User: The target is a DUF1579 domain-containing protein from Actinomycetes. The site mixes greasy and charged side chains on a set of strands bordered by loops, so a binder has to cover nonpolar surface without stranding polar groups away from water. My starting design is a nanobody, numbered sequentially along the chain rather than by an antibody scheme.

Target: MRDWEPLIGSWSSSGRTVERPGEPAVEIAGTDVYAWGPGRRFVLHTVEVRMGQERVEVHEVIGEPDGDGAVLMRSFDGHGGTALMRASQDPAGAWLFTGPSERARLEVGRDGRSMAAIWERRTDGGTTWEPWMDMSFRRTS

Starting nanobody: QVQLQESGGGLVQPGGSLRLSCAASGTSLSSSAVGWYRQAPGKERELVASIFLRGFTLYAESVEGRFTISRDNVKNTLYLQMNSLKPEDTAMYYCRDPDTGSWGQGTQVTVSS

The predicted pose of the binder on its target:
Amino acid sequence: MRDWEPLIGSWSSSGRTVERPGEPAVEIAGTDVYAWGPGRRFVLHTVEVRMGQERVEVHEVIGEPDGDGAVLMRSFDGHGGTALMRASQDPAGAWLFTGPSERARLEVGRDGRSMAAIWERRTDGGTTWEPWMDMSFRRTS
Amino acid sequence: QVQLQESGGGLVQPGGSLRLSCAASGTSLSSSAVGWYRQAPGKERELVASIFLRGFTLYAESVEGRFTISRDNVKNTLYLQMNSLKPEDTAMYYCRDPDTGSWGQGTQVTVSS
């Protein structure tokens, strides 16, 4: 999990959903915190944002091994829902998160004080992916 | 085989409330970005609300603050709580799993003054 050190800290987050016919863009703002779990074997990720008028709160535990340097991310939301995604790094050092119907690419800026993520969703028939949310982050600690 | 079955529609007065249900079989709603769509006569289908894997929710501007999407992973059921209903909410309502591309038969909501 040492490869995850660039994410550790507190971040001010902002973003927007992709506008489509019948789906107006929605602004997103809040905080993201990445912290070391016990023994620096896990990363604990806390999301607290507003998405339009909706509050979104998610706790995520990252680090359960899944083979070939990949780890699992387990998410727990404020509605009692859970999710499971696979997390890894590509050769360029970006973080990749992949679930059955959503995926993301997260990049940390060269100064270590910014990062950006593009979230995609699967479309009709499960054969294509489309962007649905863009996020930007600025380190606050 | 994936099946989605909507229920809970009906006739209601303006300002009233309804709760729609979508029971799923052959797929897990907890693993999909699922949503509610609607189609009024003479209009295209439009997104009403979606709930994503990590509990992120998206609402059409016309329903935000009045409608609430939720899911019950134990019952494998998606819900839409519709409050403060208006005549313009009159439509056939569908749930959809984008992974399968399938649509249910829909449930009619009619808001009559």

How do the two meet?

Advisor: All structures and binding effects here are computed, not measured. In the starting complex, the binder's CDR2 loop lays F52, L53, R54 and F56 against the target's strands, while its CDR3 meets the target loop running from R122 to G125. Each trial is compared with the parent, meaning the best design so far.

User: True or false: R54L strengthens binding to the target.

Advisor: False; predicted binding gets much weaker. In the parent, binder R54 rests against target W119 and forms a salt bridge with target E60. The variant cannot be placed reliably, so its contacts are unknown. Leucine may lack the reach or the polar tip to suit a spot beside a carboxylate.

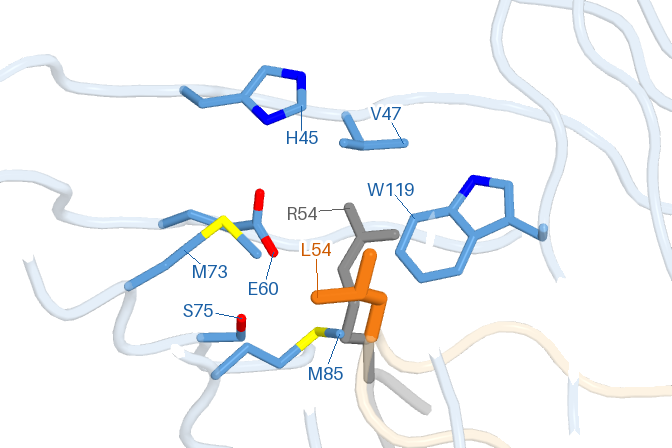
R54L near target E60, S75 and W119, with the old side chain in gray, the new one in orange and target residues in blue. In every panel, a dashed line is a polar contact in that particular model; the discussion ignores those that don't recur across predictions.

User: What does L53I/R54I/D99L do to the binder's affinity?

Advisor: It lowers the predicted affinity sharply. The parent's L53 lies against target A83, P100 and E102, while its R54 and D99 form salt bridges with target E60 and R122, respectively. No dependable arrangement emerges for the variant. Removing the charges could hurt, as could crowding the loop with beta-branched isoleucines, but this trial cannot separate those effects.

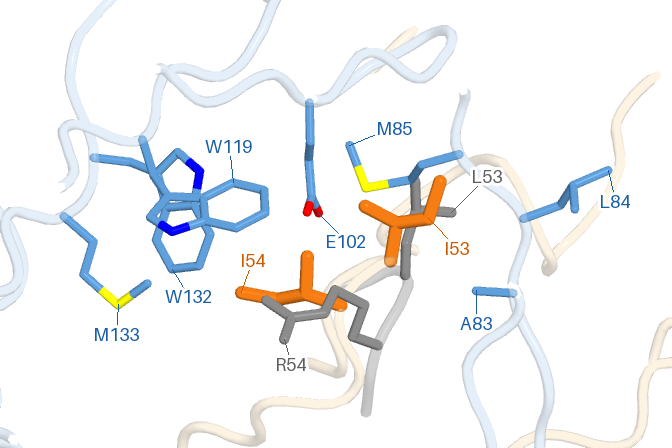
L53I and R54I, with target A83, M85, E102 and W119.

User: Is the F52L variant predicted to bind more strongly?

Advisor: Yes, it appears to, and it becomes the parent. Binder F52 touches target E102, R121 and W132, whereas leucine keeps only W132. Elsewhere, binder E61 gains a backbone hydrogen bond with target G22, and binder R71 and N73 bond to the backbone of target H79, although binder L53 and Y59 lose some packing. In this setting, the smaller side chain may let the nanobody settle differently.

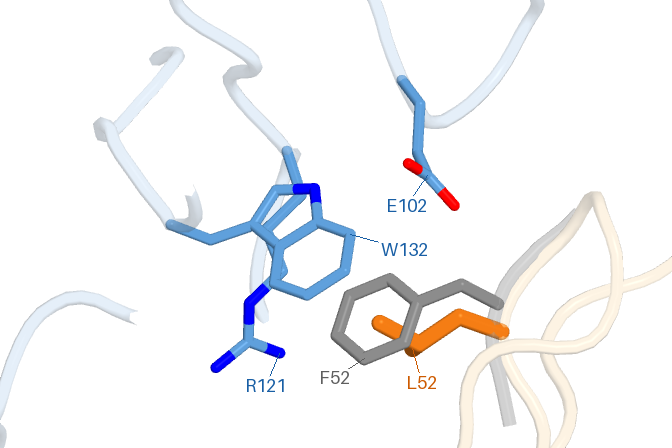
F52L, with target E102, R121 and W132.

User: Is L53S a neutral change as far as binding goes?

Advisor: No, it is predicted to be detrimental. The parent's L53 sits against target A83, and with serine the complex has no trustworthy structure. A small polar side chain probably cannot replace leucine's nonpolar contact.

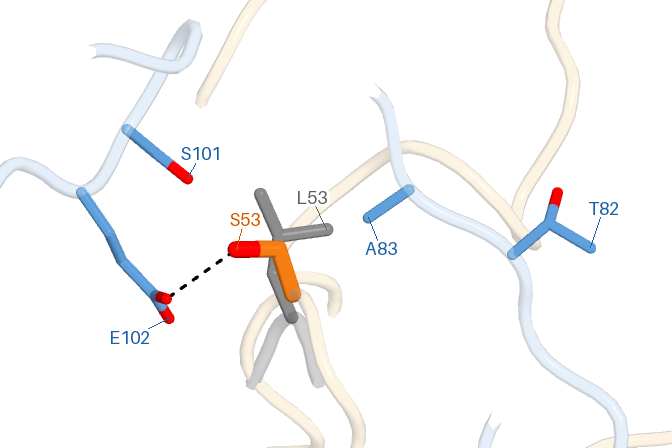
L53S, with target T82, A83, S101 and E102.

User: Is binding gained or reduced with L58Q?

Advisor: Reduced, by prediction. Binder L58 in CDR2 only grazes target E23, M51, R121 and W132. Glutamine adds a hydrogen bond to target R121, and binder Y59 picks up contact with target E54. These gains do not explain the decline, though an amide may pay more for leaving water than its new bond returns.

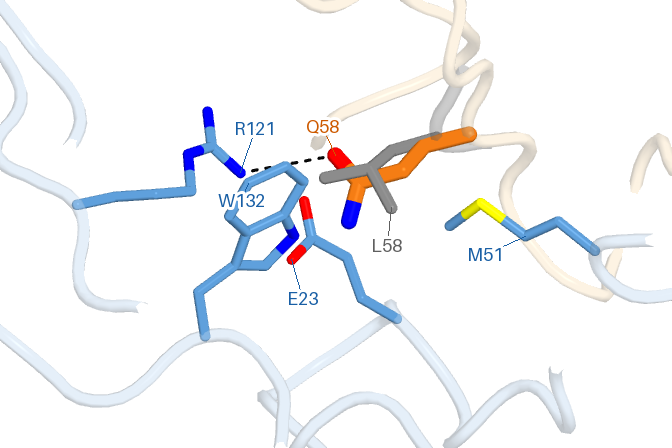
L58Q, with target E23, M51, R121 and W132.

User: How does R96I fare compared with the parent?

Advisor: It fares better in the predictions and is carried forward alongside F52L. Binder R96 in CDR3 forms a salt bridge with target D124, which isoleucine hardly reaches. However, binder L58 now meets target W132, and binder P98 meets target S101 and T123. Salt bridges at a protein surface often contribute little net stability, so closer packing elsewhere may outweigh this one.

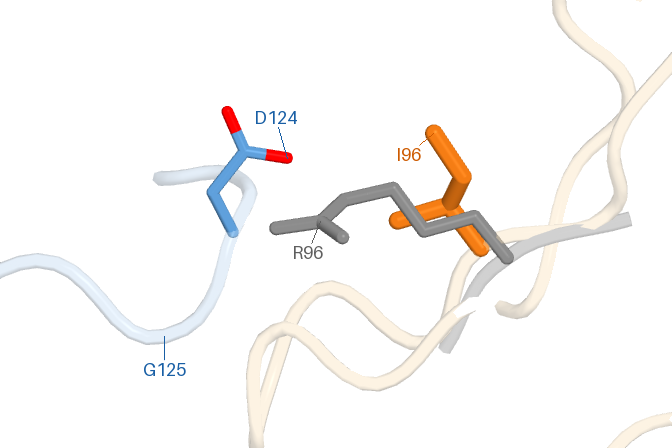
R96I, with target D124 and G125.

User: True or false: S31F/F56L/G101A strengthens binding.

Advisor: False; computed binding gets far weaker. The parent's F56 nestles among target M51, V56, W132 and M133. Its S31 in CDR1 just brushes target T82, as its G101 in CDR3 does target D124 and G125. The variant has no reliable placement. Taking an aromatic ring out of a hydrophobic patch is a plausible cause, but so is added bulk at either of the other positions.

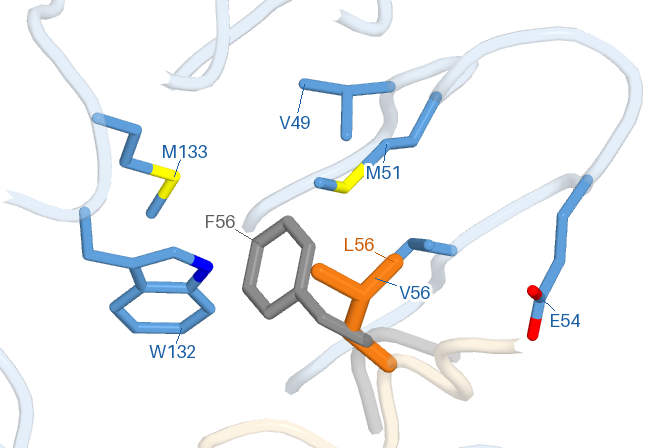
F56L, with target M51, V56, W132 and M133.

User: What does L52F do to affinity?

Advisor: It lowers the modelled affinity, so leucine stays. Restoring the ring adds target E102 and R121 to the contact with W132, but binder I51, G55 and R71 lose their interactions with target H79. This agrees with the earlier comparison: changed alone, binder position 52 favors leucine, even though phenylalanine touches more of the target.

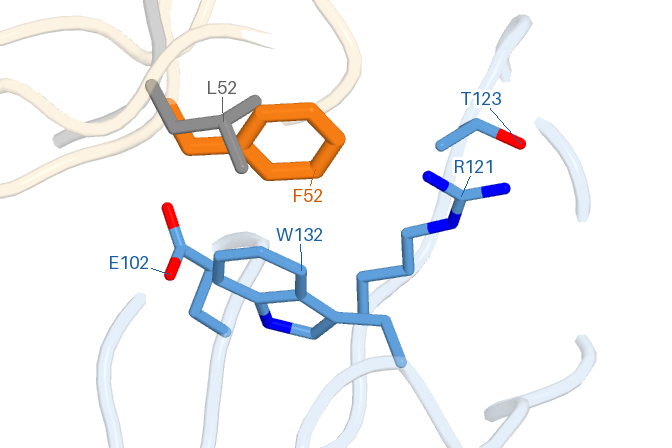
L52F, with target E102, R121, T123 and W132.

User: With I96 now in the parent, is the L53S variant predicted to bind more strongly?

Advisor: No, it appears to bind much more weakly. Here binder L53 covers target A83 and P100. Serine instead hydrogen-bonds to target E102 through both backbone and side chain. Its poor showing in both parents suggests that polar bonds do not make up for the hydrophobic cover.

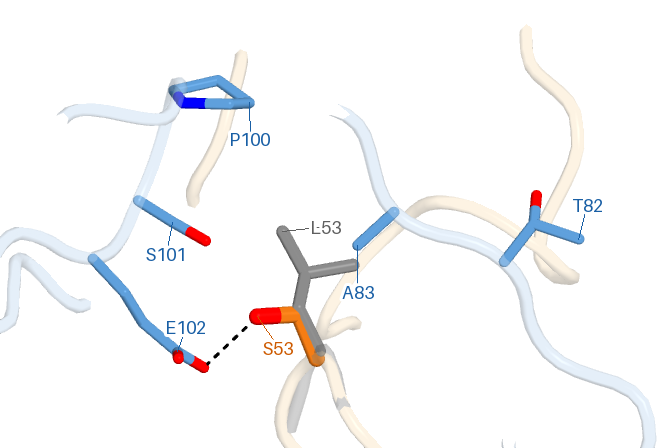
L53S, with target A83, P100 and E102.

User: Is I96L neutral for binding?

Advisor: Yes, it is predicted to be neutral, and the parent keeps isoleucine. Binder I96 skims target D124, and leucine similarly skims target T123 and D124. With so little contact, the branching of the side chain probably matters little.

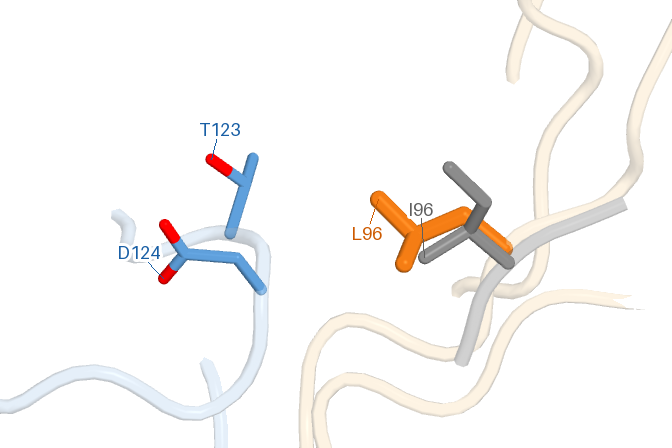
I96L, with target T123 and D124.

User: Is binding gained or reduced with G55V/F56S/T100Q?

Advisor: Predicted binding is greatly reduced. In the parent, the backbone of G55 hydrogen-bonds to target D77 and H79, binder F56 occupies the patch around target M51 and W132, and binder T100 scarcely meets target G125. The variant's position on the target is uncertain. Valine may distort a turn that glycine allows, and serine cannot fill the space of a ring, but no single change can be blamed.

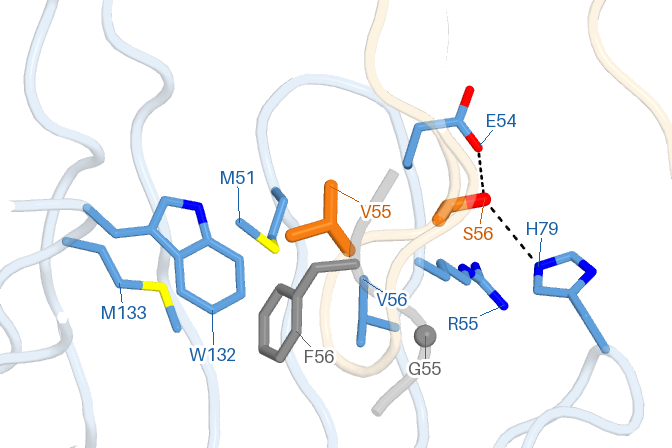
G55V and F56S, with target M51, V56, H79 and W132.

User: How does L53G fare against the target compared with the parent?

Advisor: It is predicted to fare far worse. Glycine makes a backbone hydrogen bond to target E102 but has no side chain to cover target A83 and P100. Binder I51, L58 and P98 also lose their packing against target H79, W132 and S101, respectively. Together with the serine results, this suggests that leucine's nonpolar bulk helps seat the wider interface.

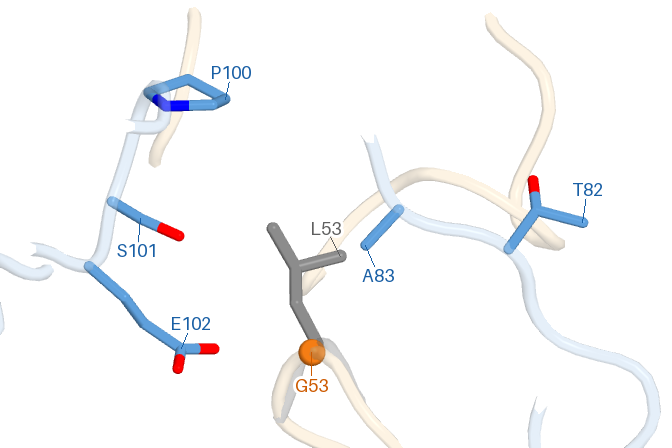
L53G, with target A83, P100, S101 and E102.

User: True or false: P98F strengthens binding.

Advisor: True, predicted binding improves greatly, and P98F joins F52L and R96I in the parent. Binder P98 touches target S101 and T123 and shares a backbone hydrogen bond with target G125; phenylalanine keeps only T123. Meanwhile, binder D99 gains a hydrogen bond to target S101, and binder L53 and T57 gain packing against target E102 and E54, respectively, while contacts with target H79 are lost. Removing proline's constraint may let CDR3 fit better, but the contacts alone do not explain so large a gain.

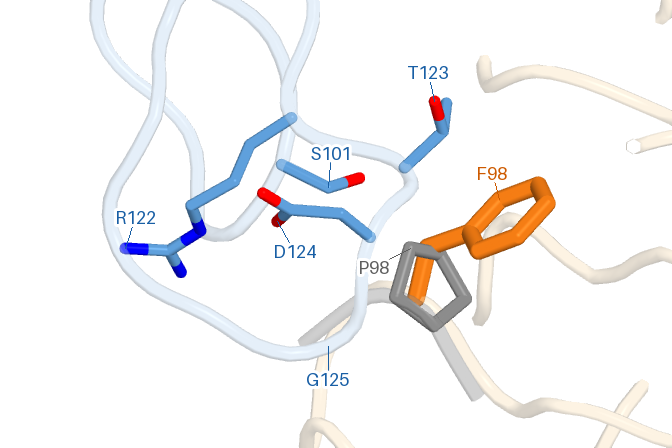
P98F, with target S101, T123 and G125.

User: What does L52F/R54Y/T57H do to affinity?

Advisor: It raises the predicted affinity, and all three changes are carried forward. Binder F52 reaches target E102, R121 and T123 as well as W132. At binder position 54, tyrosine gives up arginine's salt bridge to target E60 and its contact with W119, keeping target V58 and adding S75. Binder H57 retains threonine's interactions with target E54, adds a backbone hydrogen bond to it and leans on target H79. In the binder's framework, Y37 and L47 newly engage target T123.

The credit belongs to the combination. L52F alone is unfavorable in an earlier parent, so it may be either helped or outweighed here. The salt bridge to target E60 is evidently dispensable in this setting, perhaps because tyrosine, unlike leucine, is long and has a polar tip.

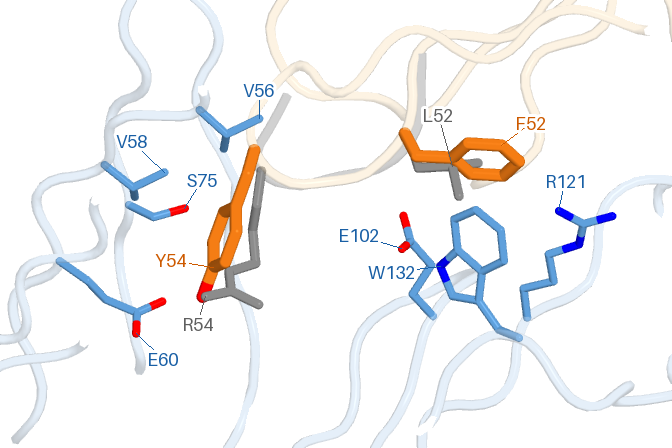
L52F and R54Y, with target V58, E60, S75, E102, R121 and W132.

User: Is the L58F variant predicted to bind more strongly?

Advisor: No, it appears to bind more weakly, so the parent stands. Binder L58 contacts target E23 and W132, while phenylalanine keeps only E23. Binder F56 also loses target W132, binder F52 loses target E102, and binder D99 comes close to the like charge of that same glutamate. The larger ring seems to disturb its neighbors.

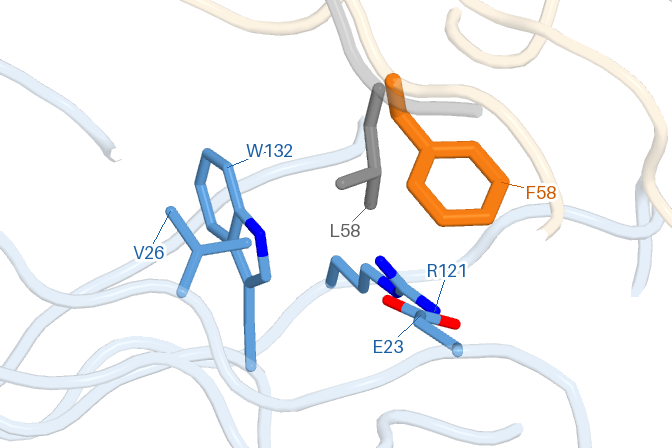
L58F, with target E23, V26, R121 and W132.

User: Which design is best overall?

Advisor: The best carries R54Y/T57H/R96I/P98F, with position 52 back at its original phenylalanine. It is predicted to bind far better than the starting nanobody, and its interface is modelled with confidence.

Final nanobody: QVQLQESGGGLVQPGGSLRLSCAASGTSLSSSAVGWYRQAPGKERELVASIFLYGFHLYAESVEGRFTISRDNVKNTLYLQMNSLKPEDTAMYYCIDFDTGSWGQGTQVTVSS

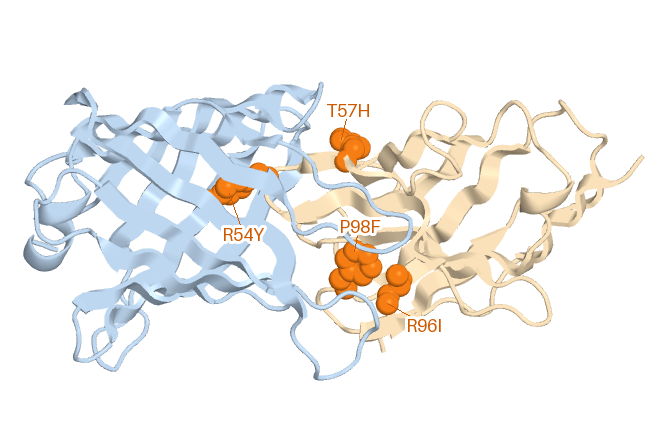
The whole final complex, with the target in pale blue, the binder in pale orange and the side chains that differ from the start as orange spheres.

User: What does this target want from a binder?

Advisor: The predictions favor a largely hydrophobic and aromatic CDR2. The clearest case is leucine at binder position 53, which ends up against target M85 and W119. Leucine also beats glutamine and phenylalanine at binder position 58, beside target W132. Binder F56 covers target V26, M51 and W132, and binder G55 bonds through its backbone to target D77, though both are tested only in combined changes. Binder Y54 and H57, rings with polar groups, are favored as a set with F52, whereas leucine is preferred at 52 when that position changes alone.

At the target's T123 and D124, the predictions favor phenylalanine over proline at binder position 98 and an aliphatic side chain at 96, with the framework's Y37, R45, L47 and W103 lending further contacts. They disfavor shrinking binder L53 to serine or glycine, putting leucine at 54, and making 58 polar or bulkier. They also caution against judging a change by one hydrogen bond or salt bridge, since predicted binding here can fall when one is added and rise when one is lost.